Side-chain substitutions in a minibinder directed at a Streptomyces DNA-binding protein

A protein surface that mixes aromatic rings, proline-rich loops and charged side chains poses a double problem for a binder, which must cover the nonpolar parts without leaving charges stranded away from water or a partner. The site considered here, on a DNA-binding protein from Streptomyces, was of this kind. The target sequence may represent a single domain of the protein, and the binder was a 76-residue minibinder.

Target sequence: MSTPEYERFQAATIRRPDDAPPATPLAWHAERLTEHDNRLANRSLREDFPYEIERGDLGDALAAIALRESMHRMIEAQCGSRIREAMEMGATWYEMAAALDITPDEARTLLREWADGQHRLHRGDVERAADSPLGLTPERHAQVLALTELGDSETVRAAVR

Starting binder sequence: MEIDFDKALDELAEKGKAEVDFEDVVVIMEIDEHEVSVPVQIKPKRKLSLKEQKEIQEAKAFLEFKAQEVLLEMRQ

In silico complex, binder last:
Amino acid sequence: MSTPEYERFQAATIRRPDDAPPATPLAWHAERLTEHDNRLANRSLREDFPYEIERGDLGDALAAIALRESMHRMIEAQCGSRIREAMEMGATWYEMAAALDITPDEARTLLREWADGQHRLHRGDVERAADSPLGLTPERHAQVLALTELGDSETVRAAVR
Amino acid sequence: MEIDFDKALDELAEKGKAEVDFEDVVVIMEIDEHEVSVPVQIKPKRKLSLKEQKEIQEAKAFLEFKAQEVLLEMRQ
């Protein structure tokens, strides 16, 4: 049991976006942001408030800013992979555009940029002779890019499993 | 609620996947070549209280963090 390491994880102090442990889910960041925001909100309560509370300080304010920035970066970074998933499930570009409140071409661009980045990651791993290259293989990259060629009302023909 | 994080992570490192059965939950992780992170599922064997659900979310986040370290070490 890694109890001391887990305790350090639970107690992590966030002052910069990159202080958040890597790969943690968006919900983890949101819960910590809420805790800081609650302490900050307590600052407005009257001094004789009859219940035990913690009043936030500058550290809470800075943590809230850093957590909001980390969440923003995560949301932007994950958008392309979520577009890929939905398109492969049979979404149309019209539906995708509506969900993002952008144009279909803007949504295609988000997917393309993400896919290109994943392909560059894969090429880098191959050049390093990694045992398990990450990212999109050339074949998967081409398959994902083909989704951008669908018309705005077209769907991929999904295989039933 | 008791989860042996080291047992689950060791299995992931050894086999590229883990399905580890604990008293109240099953922990499931699998390295996927298409992903740059390792999604973790913790499946309850019984209905969980709100406090227990919060504990599961924190454990899940920790395992996702540690599982990515395993993934990145494999890239070396």
């Amino acid at each position: 049991m890694s109890t001391p390491e887990y305790e350090r994880f639970q107690a992590a102090t966030i002052r910069r976006p990159d202080d958040a442990p890597p790969a943690t889910p968006l919900a983890w960041h949101a819960e910590r942001l809420t805790e800081h925001d609650n302490r900050l909100a307590n600052r407005s309560l009257r001094e004789d408030f009859p219940y035990e509370i913690e009043r936030g300080d500058l550290g809470d304010a800075l943590a809230a800013i850093a957590l909001r920035e980390s969440m923003h970066r995560m949301i932007e970074a994950q958008c392309g992979s979520r577009i890929r998933e939905a398109m492969e499930m049979g979404a149309t570009w019209y539906e995708m555009a509506a969900a993002l409140d952008i144009t279909p071409d803007e949504a295609r661009t988000l997917l393309r940029e993400w896919a290109d980045g994943q392909h560059r990651l894969h090429r880098g791993d191959v050049e390093r002779a990694a045992d398990s290259p990450l990212g999109l293989t050339p074949e998967r990259h081409a398959q994902v890019l083909a989704l951008t060629e669908l018309g705005d009302s077209e769907t991929v023909r999904a295989a039933v499993r | 609620m008791e989860i042996d994080f080291d047992k689950a992570l060791d299995e992931l490192a050894e086999k590229g996947k883990a399905e580890v059965d604990f008293e109240d939950v099953v922990v499931i992780m699998e390295i996927d070549e298409h992903e740059v992170s390792v999604p973790v599922q913790i499946k309850p064997k019984r209905k969980l209280s709100l406090k227990e659900q919060k504990e599961i979310q924190e454990a899940k986040a920790f395992l996702e963090f540690k599982a990515q370290e395993v993934l990145l070490e494999m890239r070396q």

All structures and effects on binding described here were predicted by computation, and none was measured. Each variant was built on and compared with the template, meaning the best design up to that point.

In the starting model, the binder's second helix lay across the target. Binder Glu58, Ala61, Phe62 and Phe65 gathered around target Phe9, while binder Leu71 and Arg75, near the end of the helix, reached target Leu134. Phe5 in the binder's first helix rested against target Met1 and Tyr6, and a binder loop containing Glu33 passed close to the target loop bearing Leu134.

Variant 1 combined Asp6Glu with Arg75Leu, and the pair was predicted to be harmless, with no clear gain. Position 6, in the first helix, made no lasting contact with the target as either acid. Arg75 had formed a salt bridge with target Asp125 and lain against target Leu134; leucine kept only the nonpolar contact. Elsewhere, binder Glu35 gained a salt bridge with target Arg84 and contact with target Trp114, which may have offset the loss. The starting design remained the template.

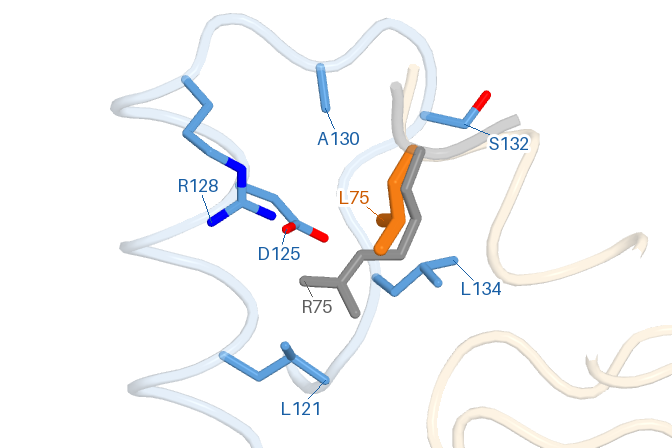
Arg75Leu near target Asp125 and Leu134, with the old side chain in gray, the new one in orange and target residues in blue. Throughout, dashed lines are the polar contacts of just the one model drawn; the text follows the consensus of the predictions, so the two can differ.

In variant 2, Glu55Gln and Phe65Leu together decreased predicted affinity. Both lay in the second helix, where Glu55 had only grazed target Tyr6 but Phe65 had fitted against target Phe9, Pro21 and Pro22. The variant could not be placed reliably on the target, so its contacts were unknown. Aromatic faces pack well against proline rings, making the loss of phenylalanine a plausible cause, although it was not tested alone.

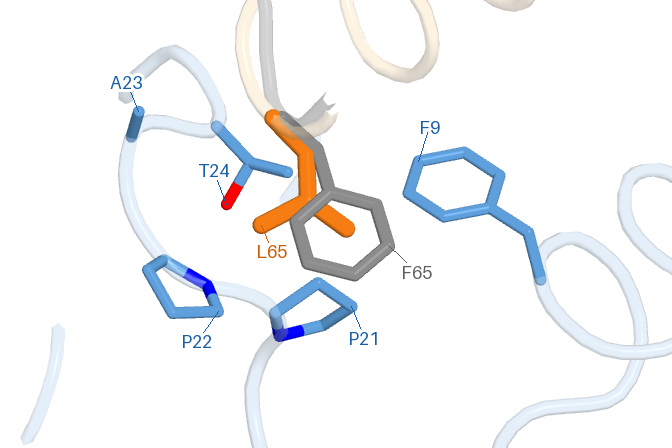
Phe65Leu laid onto the template's pose, with target Phe9, Pro21 and Pro22.

Variant 3, carrying Phe62His and Phe65Ile, also showed a decrease in predicted affinity. Phe62 had contacted target Glu5, Tyr6 and Phe9, one helical turn from Phe65, and no dependable binding arrangement emerged once both were replaced. Histidine is smaller and more polar than phenylalanine, and isoleucine lacks a flat face, so either could have weakened the packing around target Phe9.

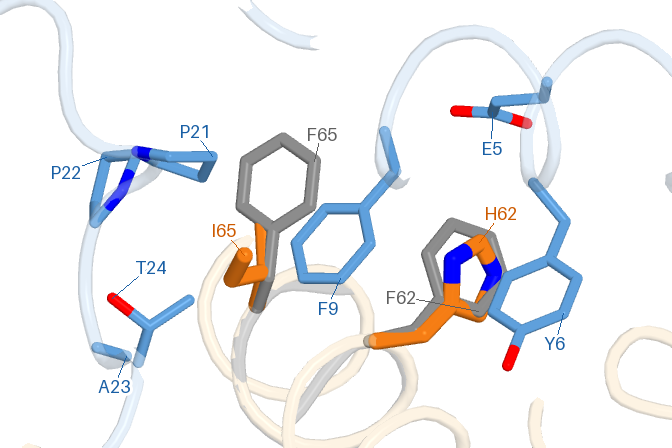
Phe62His and Phe65Ile overlaid on the template's pose, beside target Glu5, Tyr6, Phe9, Pro21 and Pro22.

The pairing of Ile3Leu and Glu58Asp in variant 4 was predicted to be harmful. Ile3, in the binder's N-terminal loop, had scarcely reached target Met1. Glu58 had extended along target Tyr6, Phe9 and Gln10 and formed a salt bridge with target Arg32. Aspartate keeps the charge but is one methylene shorter and less favorable in a helix. Reach may therefore have mattered, but the variant's complex was too uncertain to show this.

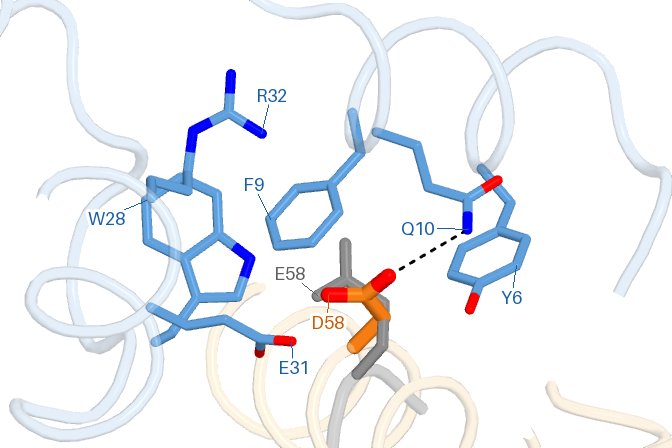
Glu58Asp with target Tyr6, Phe9, Gln10 and Arg32.

Variant 5 contained Ala61Glu alone, and predicted affinity decreased. The alanine methyl group had nestled among target Phe9, Pro25 and Trp28. No trustworthy pose was obtained with glutamate, which suggested that a longer, charged side chain fitted poorly into this confined and largely nonpolar space.

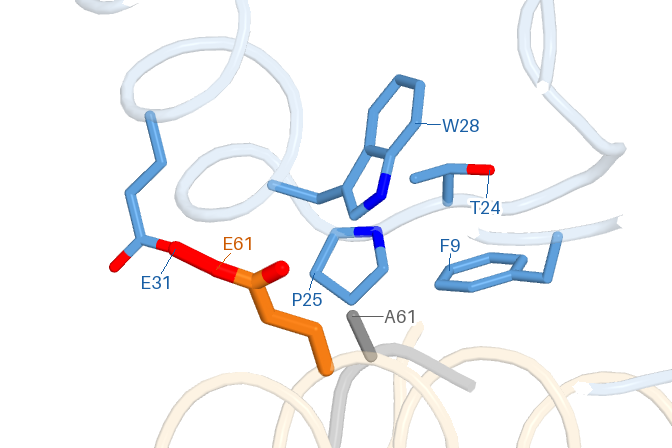
Ala61Glu among target Phe9, Pro25 and Trp28.

With Phe5Met and Glu33Val, in variant 6, predicted affinity decreased as well. Methionine removed the ring that had rested on target Met1 and Tyr6, and valine replaced a loop residue that had only brushed target Pro133, Leu134 and Gly135. The binder's position became uncertain, and the effect could not be assigned to either substitution.

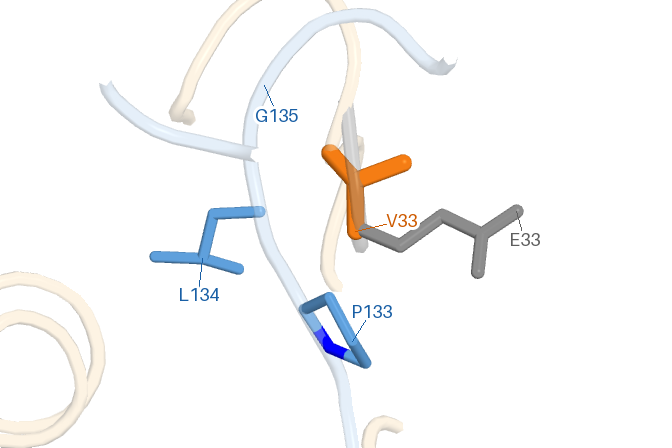
Glu33Val beside target Pro133, Leu134 and Gly135.

Variant 7 joined Glu58Asp to Phe65Tyr, a combination predicted to be harmful. It again shortened the acid that had reached target Arg32, and it added a hydroxyl to the ring lying against target Phe9, Pro21 and Pro22. Burying a hydroxyl without a partner is generally costly. However, no reliable complex was obtained, and Glu58Asp had already appeared in a weaker variant, so tyrosine itself was not shown to be at fault.

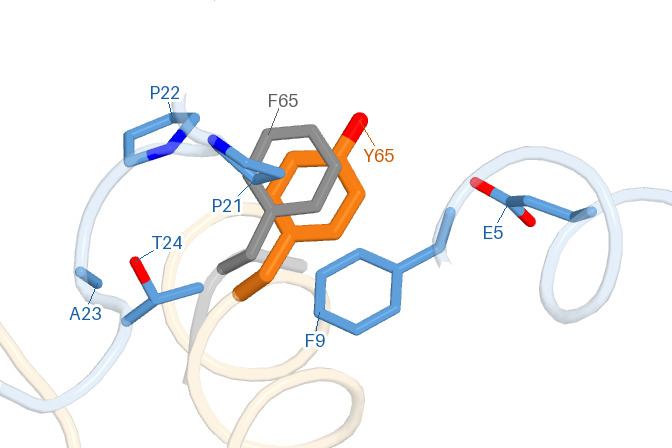
Phe65Tyr with target Phe9, Pro21, Pro22 and Ala23.

Ile3Trp and Gln68Asn, in variant 8, decreased predicted affinity. The first put a bulky ring at the edge of the interface near target Met1, and the second shortened a helical side chain that had lain against target Ala23. Crowding or lost reach could each have contributed, but the modelled placement was too doubtful to distinguish them.

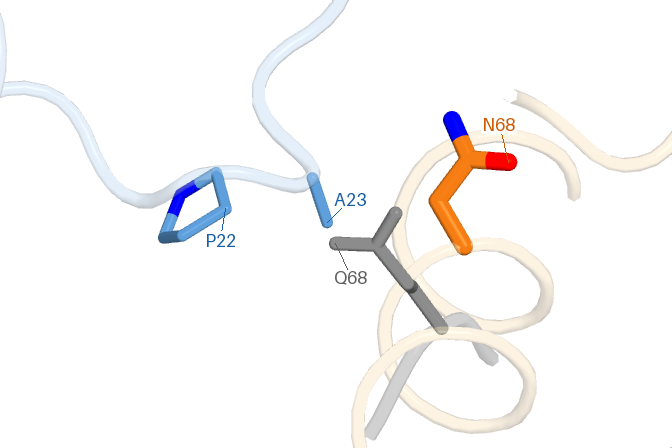
Gln68Asn next to target Pro22 and Ala23.

Variant 9 altered the N-terminal loop with Ile3Thr and Asp4Val, which together were predicted to be harmful. Both original residues had made only glancing contact with target Met1, and the variant had no well-defined pose. These marginal contacts did not explain the result. The starting design was still the template.

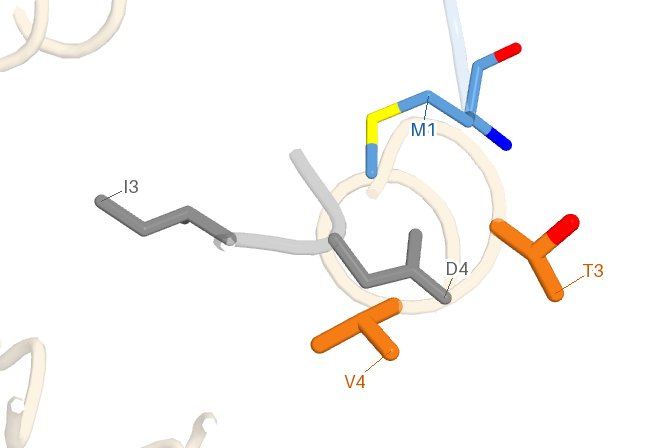
Ile3Thr and Asp4Val laid onto the template's pose, near target Met1.

Variant 10 combined Glu33Lys with Arg75Leu, and predicted affinity increased. Where Glu33 had only skimmed the target, Lys33 hydrogen-bonded to target Ser132, lay against Leu134 and made a backbone-to-backbone hydrogen bond with Gly135. Its neighbors engaged too: binder His34 gained a backbone hydrogen bond to target Gln118 and contact with target Leu136, and binder Glu35 hydrogen-bonded to target Ser81. Leu75 again gave up the salt bridge to target Asp125 while retaining target Leu134.

Because Arg75Leu had brought no net change as part of variant 1, Lys33 was the likelier source of the gain, although it was not tested alone. Its long hydrocarbon stem and terminal amine plausibly suited a target loop offering both a leucine and a serine. This variant became the template, with both substitutions carried forward.

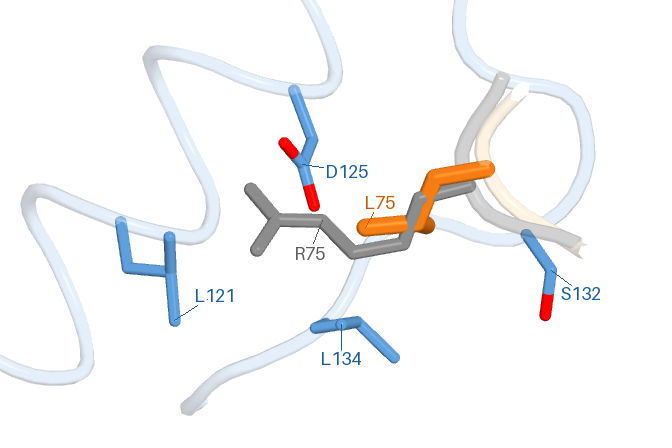
Arg75Leu with target Leu121, Asp125, Ser132 and Leu134.

In variant 11, Val36Asn and Leu75Pro were jointly predicted to be harmful. Val36, in the binder loop, and Leu75 had both rested on target Leu134. Asn36 lay against target Leu121 instead, and Pro75 merely grazed target Asp131. Reduced nonpolar cover of Leu134 was a reasonable explanation, and proline may also have disturbed the end of the helix.

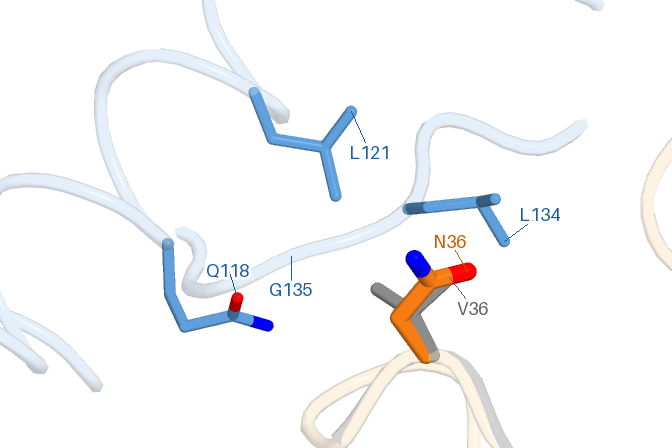
Val36Asn with target Gln118, Leu121, Leu134 and Gly135.

The single substitution Glu58Tyr, in variant 12, decreased predicted affinity sharply. In the template, Glu58 had lain along target Tyr6, Phe9 and Gln10 and paired with target Arg32, although it also sat near the like charge of target Glu31. With tyrosine, no credible placement was found. Any relief of repulsion was apparently outweighed by the bulk of the ring, the lost charge, or both.

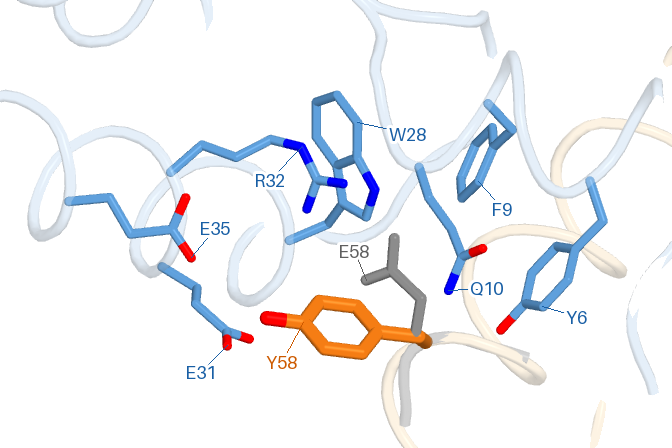
Glu58Tyr overlaid on the template's pose, with target Tyr6, Phe9, Gln10, Glu31 and Arg32.

Variant 13 contained His34Glu alone, and predicted affinity increased greatly. Glutamate preserved the backbone hydrogen bond to target Gln118 and the packing against target Leu136 and Arg140 that histidine had made, and it added a salt bridge with Arg140. Replacing a mostly neutral ring with a carboxylate beside this arginine probably accounted for the gain. The variant became the template.

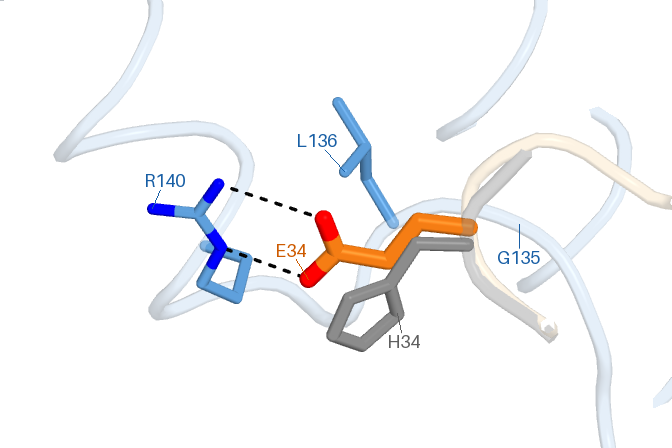
His34Glu beside target Gly135, Leu136 and Arg140.

Glu34Gln, the only substitution in variant 14, was predicted to be harmful. Glutamine kept the backbone bond to target Gln118 and the packing on target Leu136 and Arg140, but the salt bridge became a hydrogen bond. Binder Val36 also lost a contact that it had made with target Leu121 in the template. Since glutamine and glutamate are nearly the same size, the comparison pointed to the negative charge as the valuable feature.

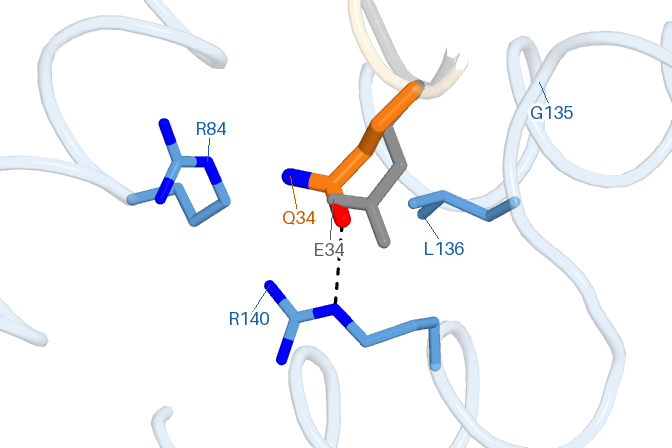
Glu34Gln with target Arg84, Leu136 and Arg140.

Variant 15 carried Glu58Phe and Leu75Ser, and the decrease in predicted affinity was large. The binder shifted on the target. Phe58 lay against target Met1, Tyr6 and Trp28, giving up Phe9, Gln10 and the salt bridge with Arg32, while Ser75 still touched target Leu134. Binder Phe62 picked up target Thr3 and Trp28, and binder Phe65 picked up target Glu5, but binder Phe5 and Ala59 lost their hold on target Tyr6, as did binder Val36 on target Leu121. Together with variant 12, this suggested that an aromatic ring fitted poorly at position 58, although serine may have contributed.

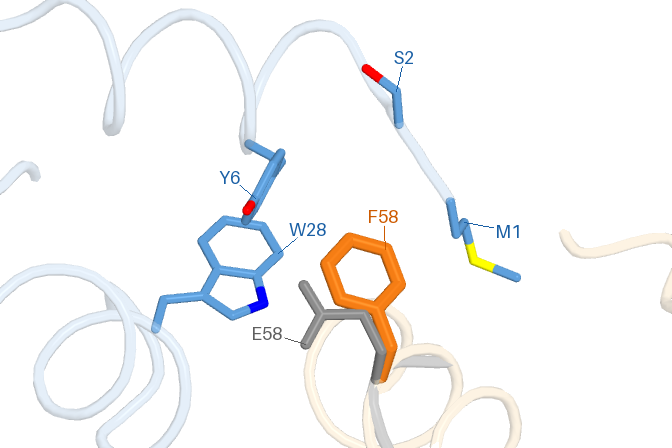
Glu58Phe, with the template laid onto the new pose, near target Met1, Ser2, Tyr6 and Trp28.

Glu34Thr and Glu64Asp, in variant 16, decreased predicted affinity. Thr34 retained target Gln118 and Leu136 but no longer reached Arg140. In the second helix, Asp64 settled against target Pro25, where Glu64 had only brushed target Ala23 and Pro25. Binder Val36 and Leu71 lost contact with target Leu121 and Leu134, respectively. The result agreed with a need for the salt bridge at position 34, without isolating it.

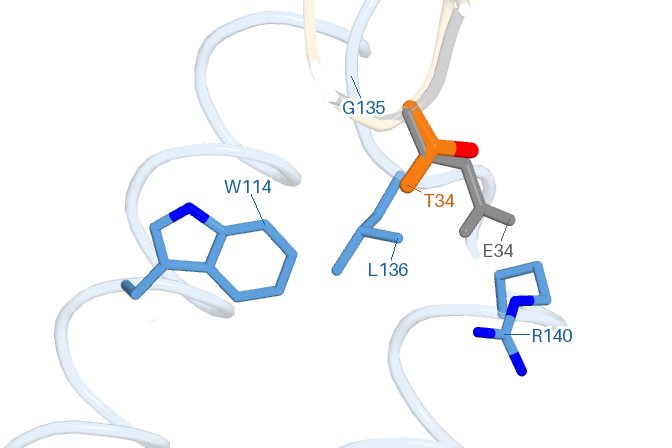
Glu34Thr with target Trp114, Leu136 and Arg140.

Variant 17 paired Gln57Arg with Leu75Arg, and the combination was predicted to be helpful. Gln57, in the second helix, had made no persistent contact, whereas Arg57 formed a salt bridge with target Glu31. Arg75, a return to the starting residue, kept the contact with target Leu134 and both packed against and paired with target Asp125, despite the nearby positive charge of target Arg128. Either salt bridge could have contributed, and their effects were not separated. Both substitutions were kept.

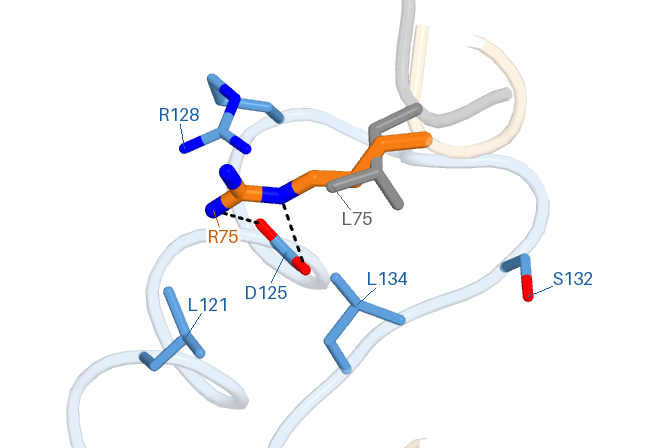
Leu75Arg with target Asp125, Arg128 and Leu134.

Variant 17 was the best design of the series, with a confidently modelled interface and a predicted affinity far above that of the start. It differed from the starting design by Glu33Lys, His34Glu and Gln57Arg.

Final binder sequence: MEIDFDKALDELAEKGKAEVDFEDVVVIMEIDKEEVSVPVQIKPKRKLSLKEQKEIREAKAFLEFKAQEVLLEMRQ

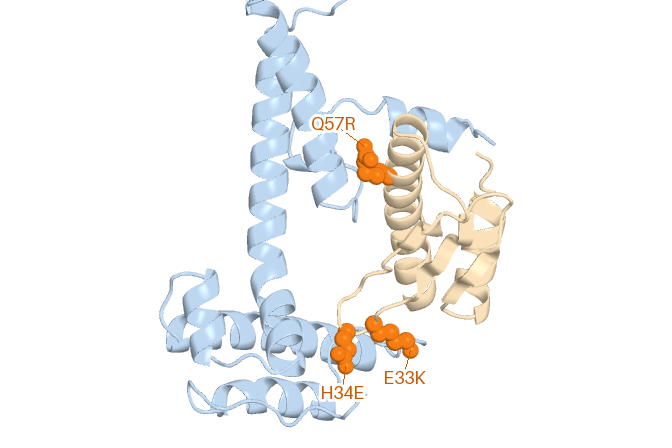
The whole final complex, with the target in pale blue, the binder in pale orange and the side chains that differ from the start as orange spheres.

Overall, the predictions favored a binder that held two regions of this target. Around target Tyr6, Phe9 and the nearby prolines, they favored a helix presenting phenylalanines at positions 62 and 65, a small alanine at 61 and a glutamate at 58, flanked by binder Phe5 and Gln68. The evidence was most direct at positions 58 and 61, since the others were changed only in pairs. Glu58 kept its packing but not its salt bridge with target Arg32 in the final model, so its shape may have mattered as well as its charge.

Around target Leu134 and Arg140, the predictions favored a binder loop with lysine at 33, a nonpolar valine at 36 and, most clearly, a negatively charged glutamate at 34. Arginines at binder positions 57 and 75, facing target Glu31 and Asp125, were favored as a pair, although leucine was tolerated at 75. The choices to avoid, according to the predictions, were an aromatic ring at 58, a long acidic side chain at 61 and a neutral residue at 34, and, less certainly, shorter side chains at 58 and 68, replacement of the interface phenylalanines, and substitutions that withdrew nonpolar cover from target Leu134.